The starting design is a 63-residue minibinder that lays two helices and a region of strands and loops against a DNA-binding MarR family transcriptional regulator from Actinomycetes.

Target sequence: MTSPAPDLATNLRVATLRLSRRLRRELVSSCTESQYAVLAALVHVGPLSPGELAERERVQAPSMTRTVAALEDVGLVARTKHPTDGRGVVVTITDAGREVVAETKRRRNAWLNQALAGLSEDERDTVARAAEILRRMTEG

Starting binder sequence: MEVFDDIDEAFDYLDRAYDAGELDNTVVWQEDDGTIYGEKGTDDPEKFLKALIFILSYLFNNS

A model of the two together, with the target as the first chain:
Amino acid sequence: MTSPAPDLATNLRVATLRLSRRLRRELVSSCTESQYAVLAALVHVGPLSPGELAERERVQAPSMTRTVAALEDVGLVARTKHPTDGRGVVVTITDAGREVVAETKRRRNAWLNQALAGLSEDERDTVARAAEILRRMTEG
Amino acid sequence: MEVFDDIDEAFDYLDRAYDAGELDNTVVWQEDDGTIYGEKGTDDPEKFLKALIFILSYLFNNS
């Protein structure tokens, strides 16, 4: 019936996977995670070439080309002429694209804040410290 | 071992593992060249670390 108590490594993997699954449910239904990653990058950094997007998102160039095309087809990004390379293009986010990012962030923050509201102040402090440690693990 | 073109496919794989009760023994990780892999039943500690880094990177970069 009950399994043995999981060790820290298992507990951490499963908890983070379950958290990610829950947050992925808050993505607006018109958008895939690959598409959202492009939109979020453009909000954060500003206009980027498709090559810069592919490098930033660690995605092969043909896949990024398809993702950008799909986003343009539905009006979430636009391609414009590169300011210094006459044959190049940059991808810019549209107002509709910005709204997808803003709405997704609102949904994710609303769920997270509701989940955090049930924690004591000590538990919230522990979670904050854990988040900083976990962030450093991804930077190593 | 599975190979994925993008994170959407990788997350579909993880969702199927969740639905099948197999999440504990399923790993998804990304190599330096950007290729994403999935595997079940591995004992390799390095794959578990890479899988943790994969999901943490998603959480910190796309939340």

All structures and binding effects described here are computed rather than measured, so they may be mistaken.

The binder's first helix runs from target Thr32, Glu33 and Ser34 to a basic patch formed by target Arg18, Arg21 and Arg24. Its second helix presents mostly hydrophobic side chains to a surface that includes target Leu12, Thr16, Leu19 and Leu134, and ends near target Arg108. Its strands and loops form hydrogen bonds with target Arg13, Arg58 and Gln60. Each trial mutates the best binder so far, called the parent, and is compared with it.

Trial 1, Gly34Tyr, is predicted to destabilize the complex severely. The parent's glycine sits in a strand and only grazes target Arg58. With tyrosine there, the model cannot place the binder reliably. A bulky, rigid ring may be hard to accommodate, but there are no trustworthy contacts to confirm this.

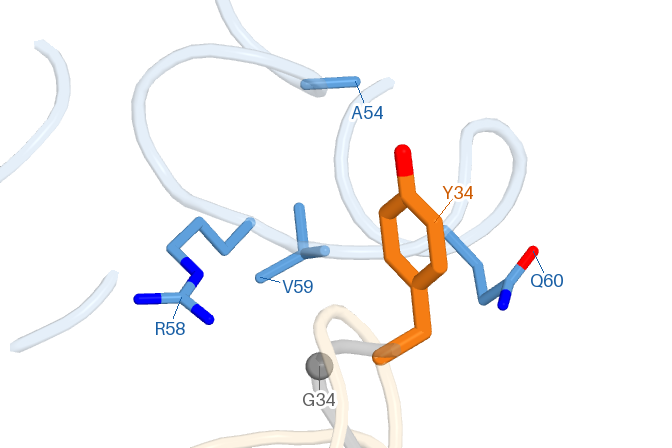
Gly34Tyr near target Arg58, Val59 and Gln60, with the old residue in gray, the new one in orange and target residues in blue. In every panel, a dashed line is a polar contact in that particular model; some don't hold up in repeat predictions, and the text doesn't count them.

Trial 2 makes Tyr58Trp in the second helix, and the modelled interaction gets stronger. The tyrosine rests against target Ser20, Arg24 and Glu33 and hydrogen bonds to Glu33 and Arg108. Tryptophan gives up those hydrogen bonds, but keeps the packing and extends it to target Leu23 and Arg108. The broader ring probably covers enough extra surface to outweigh the polar loss. Trp58 is carried forward.

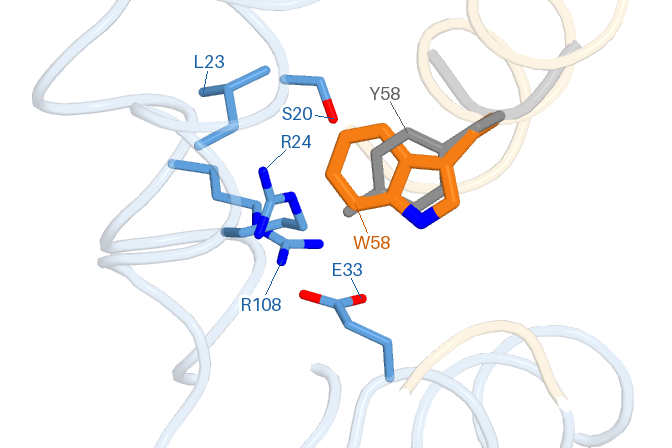
Tyr58Trp among target Ser20, Leu23, Arg24, Glu33 and Arg108.

In trial 3, Trp58Phe, computed binding goes down. Phenylalanine still meets target Ser20, Arg24 and Glu33, but falls short of target Leu23 and Arg108. Taken with the tyrosine result, this suggests that the site rewards the reach of a fused ring over a single aromatic ring. The parent keeps tryptophan.

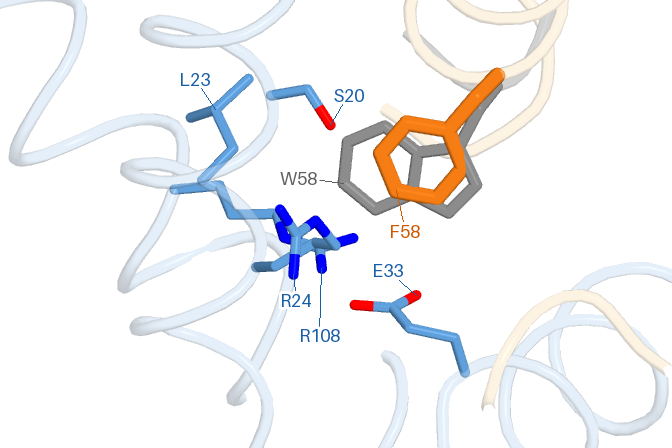
Trp58Phe among target Ser20, Leu23, Arg24, Glu33 and Arg108.

Trial 4, Glu31Arg, leaves the design less likely to bind, by the model. At this strand position, both side chains make only marginal contact with target Arg58, so direct contacts do not explain the difference. Charge acts at a distance, however, and turning a negative residue positive near an arginine may be unfavorable.

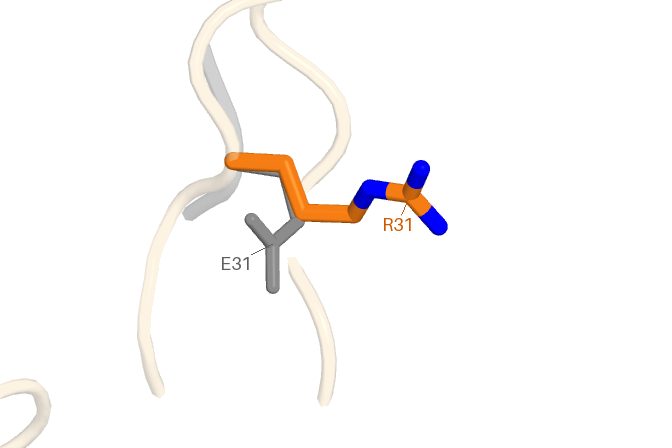
Glu31Arg, with no target residue close enough to be drawn.

With Thr26Asp in trial 5, the modelled interaction gets much weaker. The backbone of this strand threonine hydrogen bonds to target Arg13, whereas the aspartate hardly reaches that residue. Packing shifts elsewhere too: binder Phe11 leaves target Glu33 and binder Ile55 leaves target Ser20, while binder Asp15, Leu23 and Leu52 gain contact with target Arg21, Val14 and Arg13, respectively. Threonine suits strands better than aspartate does, so the mutation may disturb the backbone and alter how the binder sits.

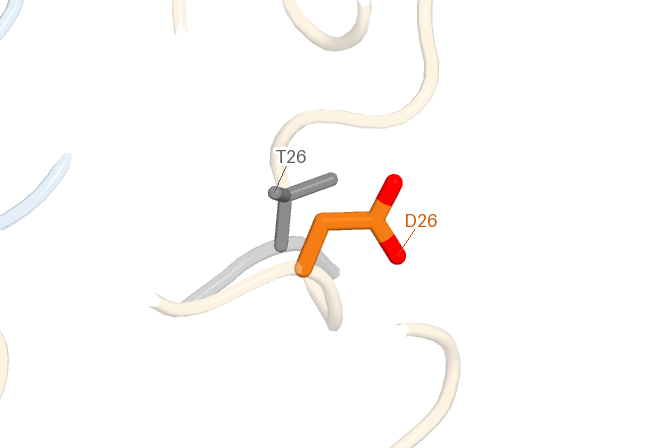
Thr26Asp, with no target residue near enough to appear.

Trial 6 introduces Gly34Lys, which is predicted to stabilize the complex. Where glycine offered almost nothing, lysine lies along target Arg58, Val59 and Gln60, forms a salt bridge with target Glu55 and hydrogen bonds to the backbone of Val59. Binder Gln30 also gains a hydrogen bond to Arg58. Unlike the tyrosine tried here, lysine is slender, flexible and positively charged, which plausibly lets it follow the surface to an acidic partner. This design becomes the parent.

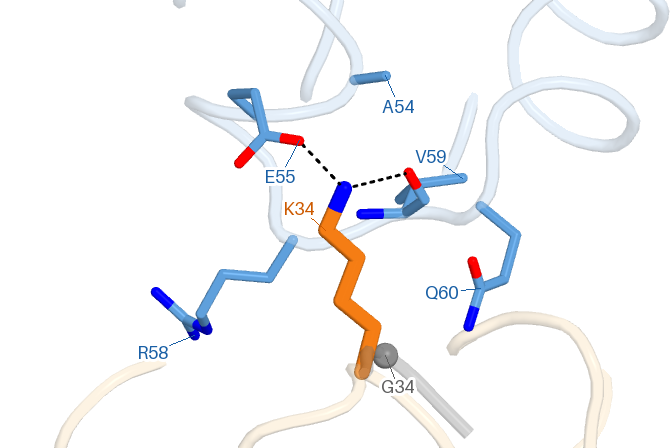
Gly34Lys beside target Glu55, Arg58, Val59 and Gln60.

Trial 7 is Asp6Ala, and computed binding drops sharply. The aspartate lies in the loop just before the first helix and only brushes target Ser34, yet the variant has no dependable bound arrangement. So faint a contact cannot explain the result. Aspartate often caps the start of a helix, so its role may be to support the binder's own structure.

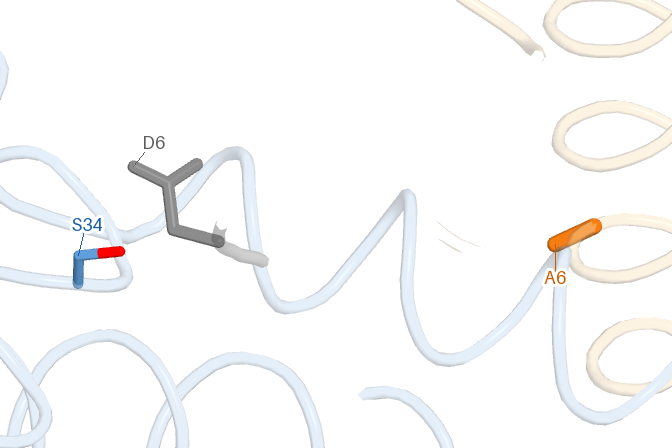
Asp6Ala laid onto the parent's pose, next to target Ser34.

Asp15Trp, in trial 8, makes the design far less likely to bind, by the model. From the first helix, the aspartate forms salt bridges with target Arg21 and Arg24. With tryptophan, the binder's position on the target becomes uncertain. The likely cause is the loss of a compact negative charge beside the arginines, perhaps compounded by the ring's bulk.

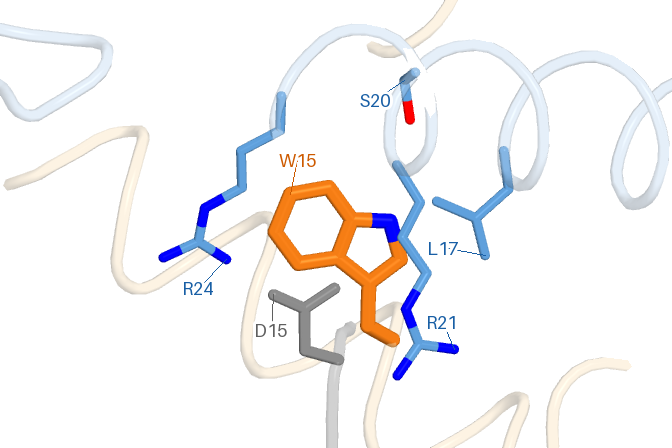
Asp15Trp with target Leu17, Ser20, Arg21 and Arg24.

Trial 9 tests Asp8Leu, and the predicted complex is greatly destabilized. Near the start of the first helix, the aspartate hydrogen bonds to target Thr32 and Ser34 and to the backbone of target Glu33 and Ser34. Leucine is similarly branched, but its side chain can form none of these bonds. Their loss probably explains why the model finds no convincing way to dock the variant.

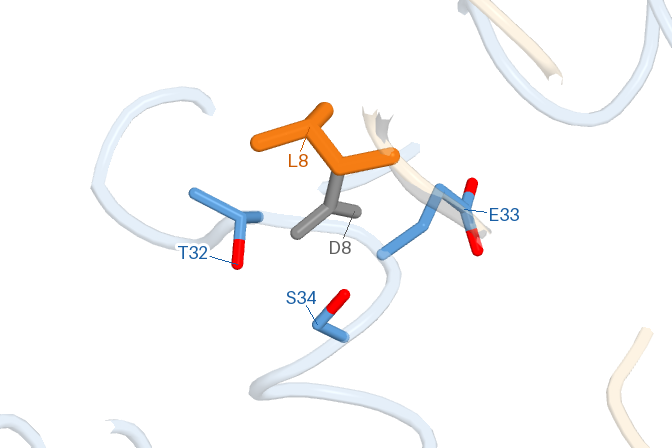
Asp8Leu beside target Thr32, Glu33 and Ser34.

In trial 10, Ile7Lys weakens the modelled interaction. The isoleucine, also in the first helix, nestles against target Glu33 and Ser34. Lysine only skims target Ser34 and Glu57 and forms no salt bridge with either glutamate. It seems to surrender useful packing for little return, a reminder that nearby opposite charges do not always pair.

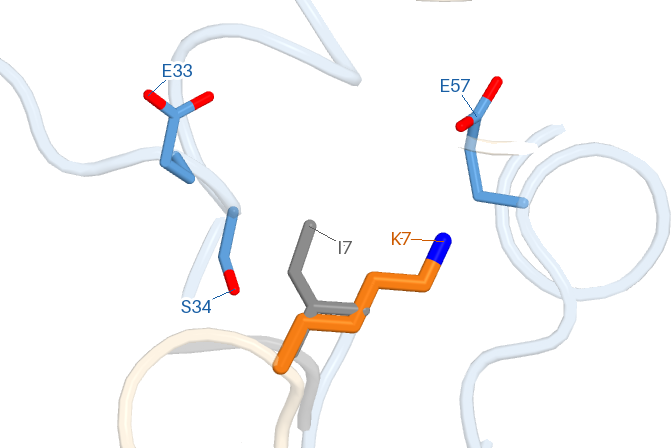
Ile7Lys with target Glu33, Ser34 and Glu57.

Trial 11, Tyr18Trp, lowers computed binding. Toward the end of the first helix, either ring lies against target Arg18 and Arg21, and in the variant binder Asp15 adds packing against Arg21. The contacts give no clear reason for the decline. They do show that tryptophan reaches no new partners here, in contrast to binder position 58.

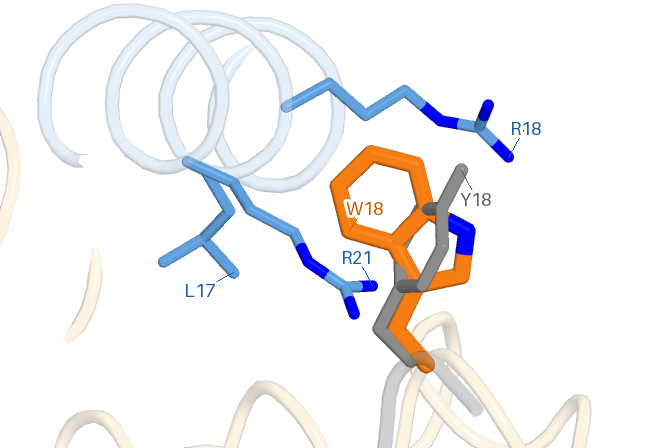
Tyr18Trp near target Leu17, Arg18 and Arg21.

Leu14Met, the mutation in trial 12, is predicted to destabilize the complex. Both side chains contact target Leu17 from the first helix, so no lost partner accounts for the result. Branched leucine may fit more snugly, or give up less freedom on binding than the more flexible methionine.

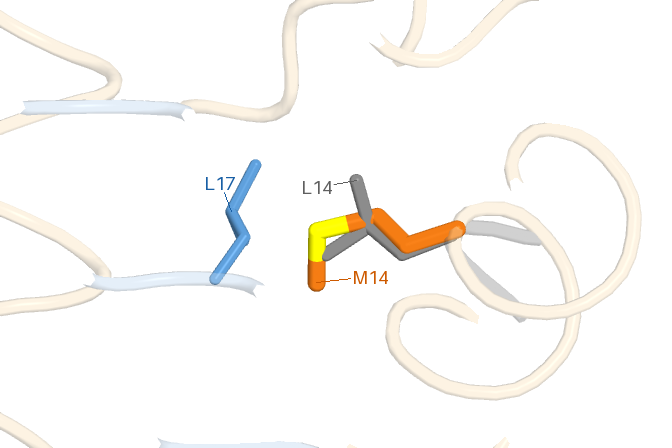
Leu14Met next to target Leu17.

Trial 13 makes Asn62Val, and computed binding stays about the same. At the end of the second helix, the asparagine's backbone hydrogen bonds to target Arg108. Valine lacks that bond and has only glancing contact with target Tyr36 and Arg108, which suggests that the bond contributes little. The parent retains asparagine.

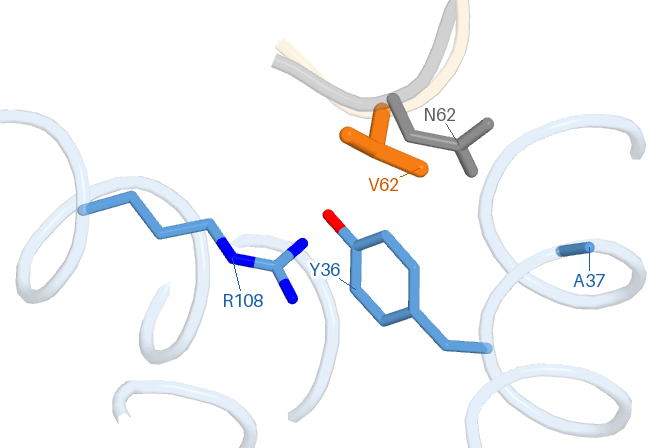
Asn62Val near target Tyr36, Ala37 and Arg108.

After Gln30Arg in trial 14, the model rates the design less likely to bind. This strand glutamine lies against target Arg58 and hydrogen bonds to both its side chain and its backbone. Arginine keeps the packing and the backbone bond, but trades the side-chain bond for a close approach of positive charges. Nearby, binder Asp33 gains packing and a salt bridge with Arg58, while binder Asp33 and Lys34 both lose contacts with target Gln60. Repulsion and rearrangement probably cost more than the new bridge provides.

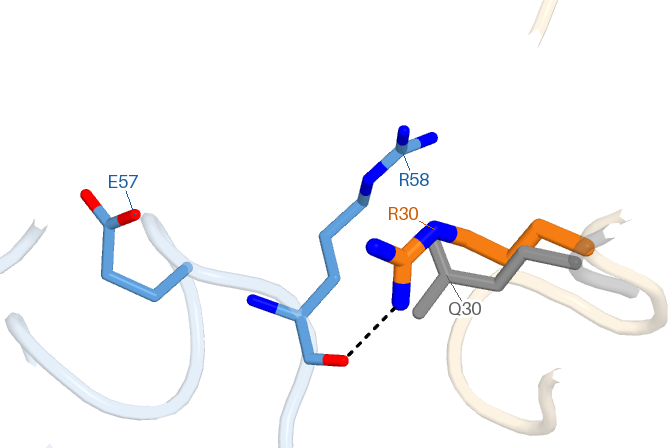
Gln30Arg beside target Glu57 and Arg58.

Trial 15 is Phe11Ala, and the modelled interaction becomes far weaker. The phenylalanine extends from the first helix to target Arg24 and Glu33, while alanine retains only Arg24. Removing the ring probably leaves a gap beside the same target residues that binder Trp58 covers.

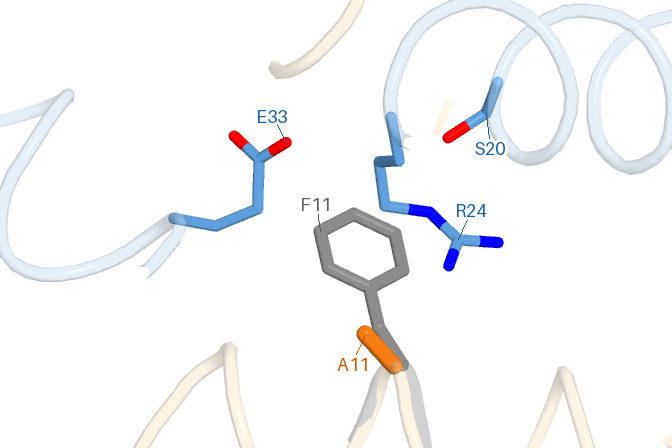
Phe11Ala with target Ser20, Arg24 and Glu33.

In trial 16, Ile55Ser reduces the predicted stability of the complex. The isoleucine, in the second helix, fits against target Thr16, Leu17 and Ser20. Serine keeps contact with Leu17 and hydrogen bonds to Thr16, but loses the other packing. As at binder position 58, covering the surface appears to be worth more than a hydrogen bond.

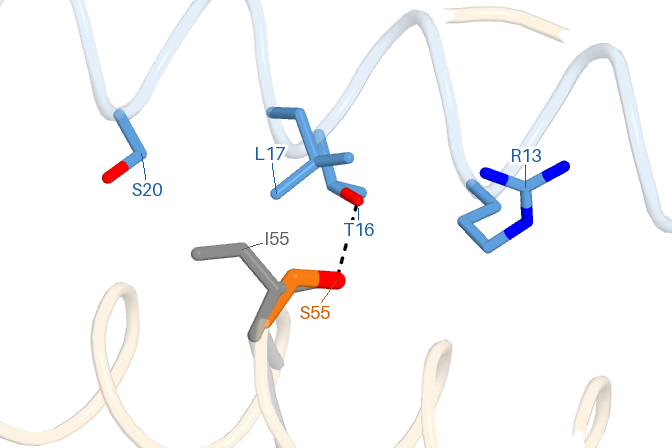
Ile55Ser among target Arg13, Thr16, Leu17 and Ser20.

Trial 17 makes Phe48Met, and computed binding goes up. Both residues lean on target Arg13 from the second helix, so the contacts alone do not explain the gain. Flexible methionine may conform to the long arginine side chain better than a rigid ring does. Met48 is kept.

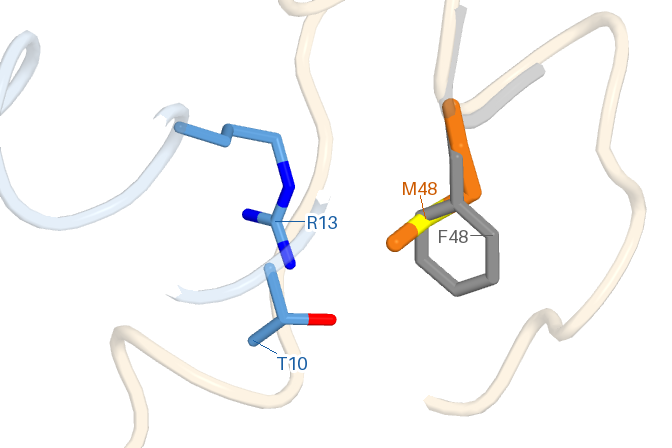
Phe48Met near target Thr10 and Arg13.

The best design overall carries Gly34Lys/Phe48Met/Tyr58Trp. By the model, it is far more likely to bind than the starting design, and its interface is predicted with confidence.

Final binder sequence: MEVFDDIDEAFDYLDRAYDAGELDNTVVWQEDDKTIYGEKGTDDPEKMLKALIFILSWLFNNS

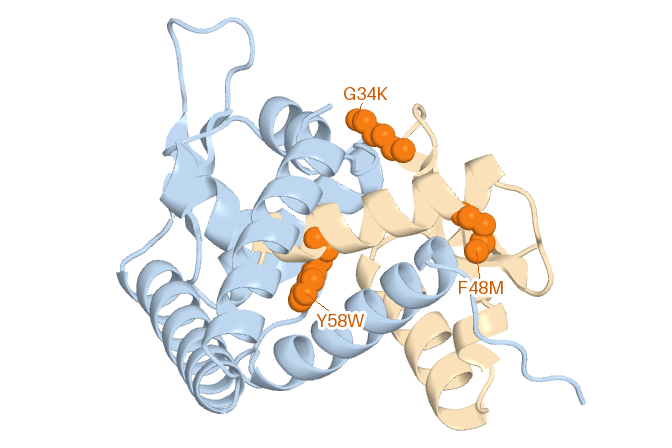
The whole final complex, with the target in pale blue, the binder in pale orange and the side chains of Gly34Lys/Phe48Met/Tyr58Trp as orange spheres.

Against this target, the predictions favor a first helix that combines small acidic residues with well-fitted packing. Binder Asp8 supplies hydrogen bonds around target Thr32 to Ser34, binder Asp15 pairs with target Arg21 and Arg24, and the ring of binder Phe11 spans target Arg24 and Glu33. Around them, binder Ile7, Leu14 and Tyr18 are preferred to the replacements tried.

On the second helix, the predictions favor hydrophobic side chains matched to each site: a broad Trp58 reaching target Leu23 and Arg108, a branched Ile55 over target Thr16, Leu17 and Ser20, and a flexible Met48 beside target Arg13. In the strands, they favor a long, positive Lys34 for target Glu55 and a neutral, polar Gln30 for target Arg58. Binder Asp6 and Thr26 are worth keeping despite their sparse side-chain contacts, while position 62 tolerates valine.

The changes to avoid, according to the model, are replacing the interface aspartates with hydrophobic residues, placing arginine near target Arg58, trading hydrophobic packing for small or polar side chains, and adding aromatic bulk at binder positions 18 or 34.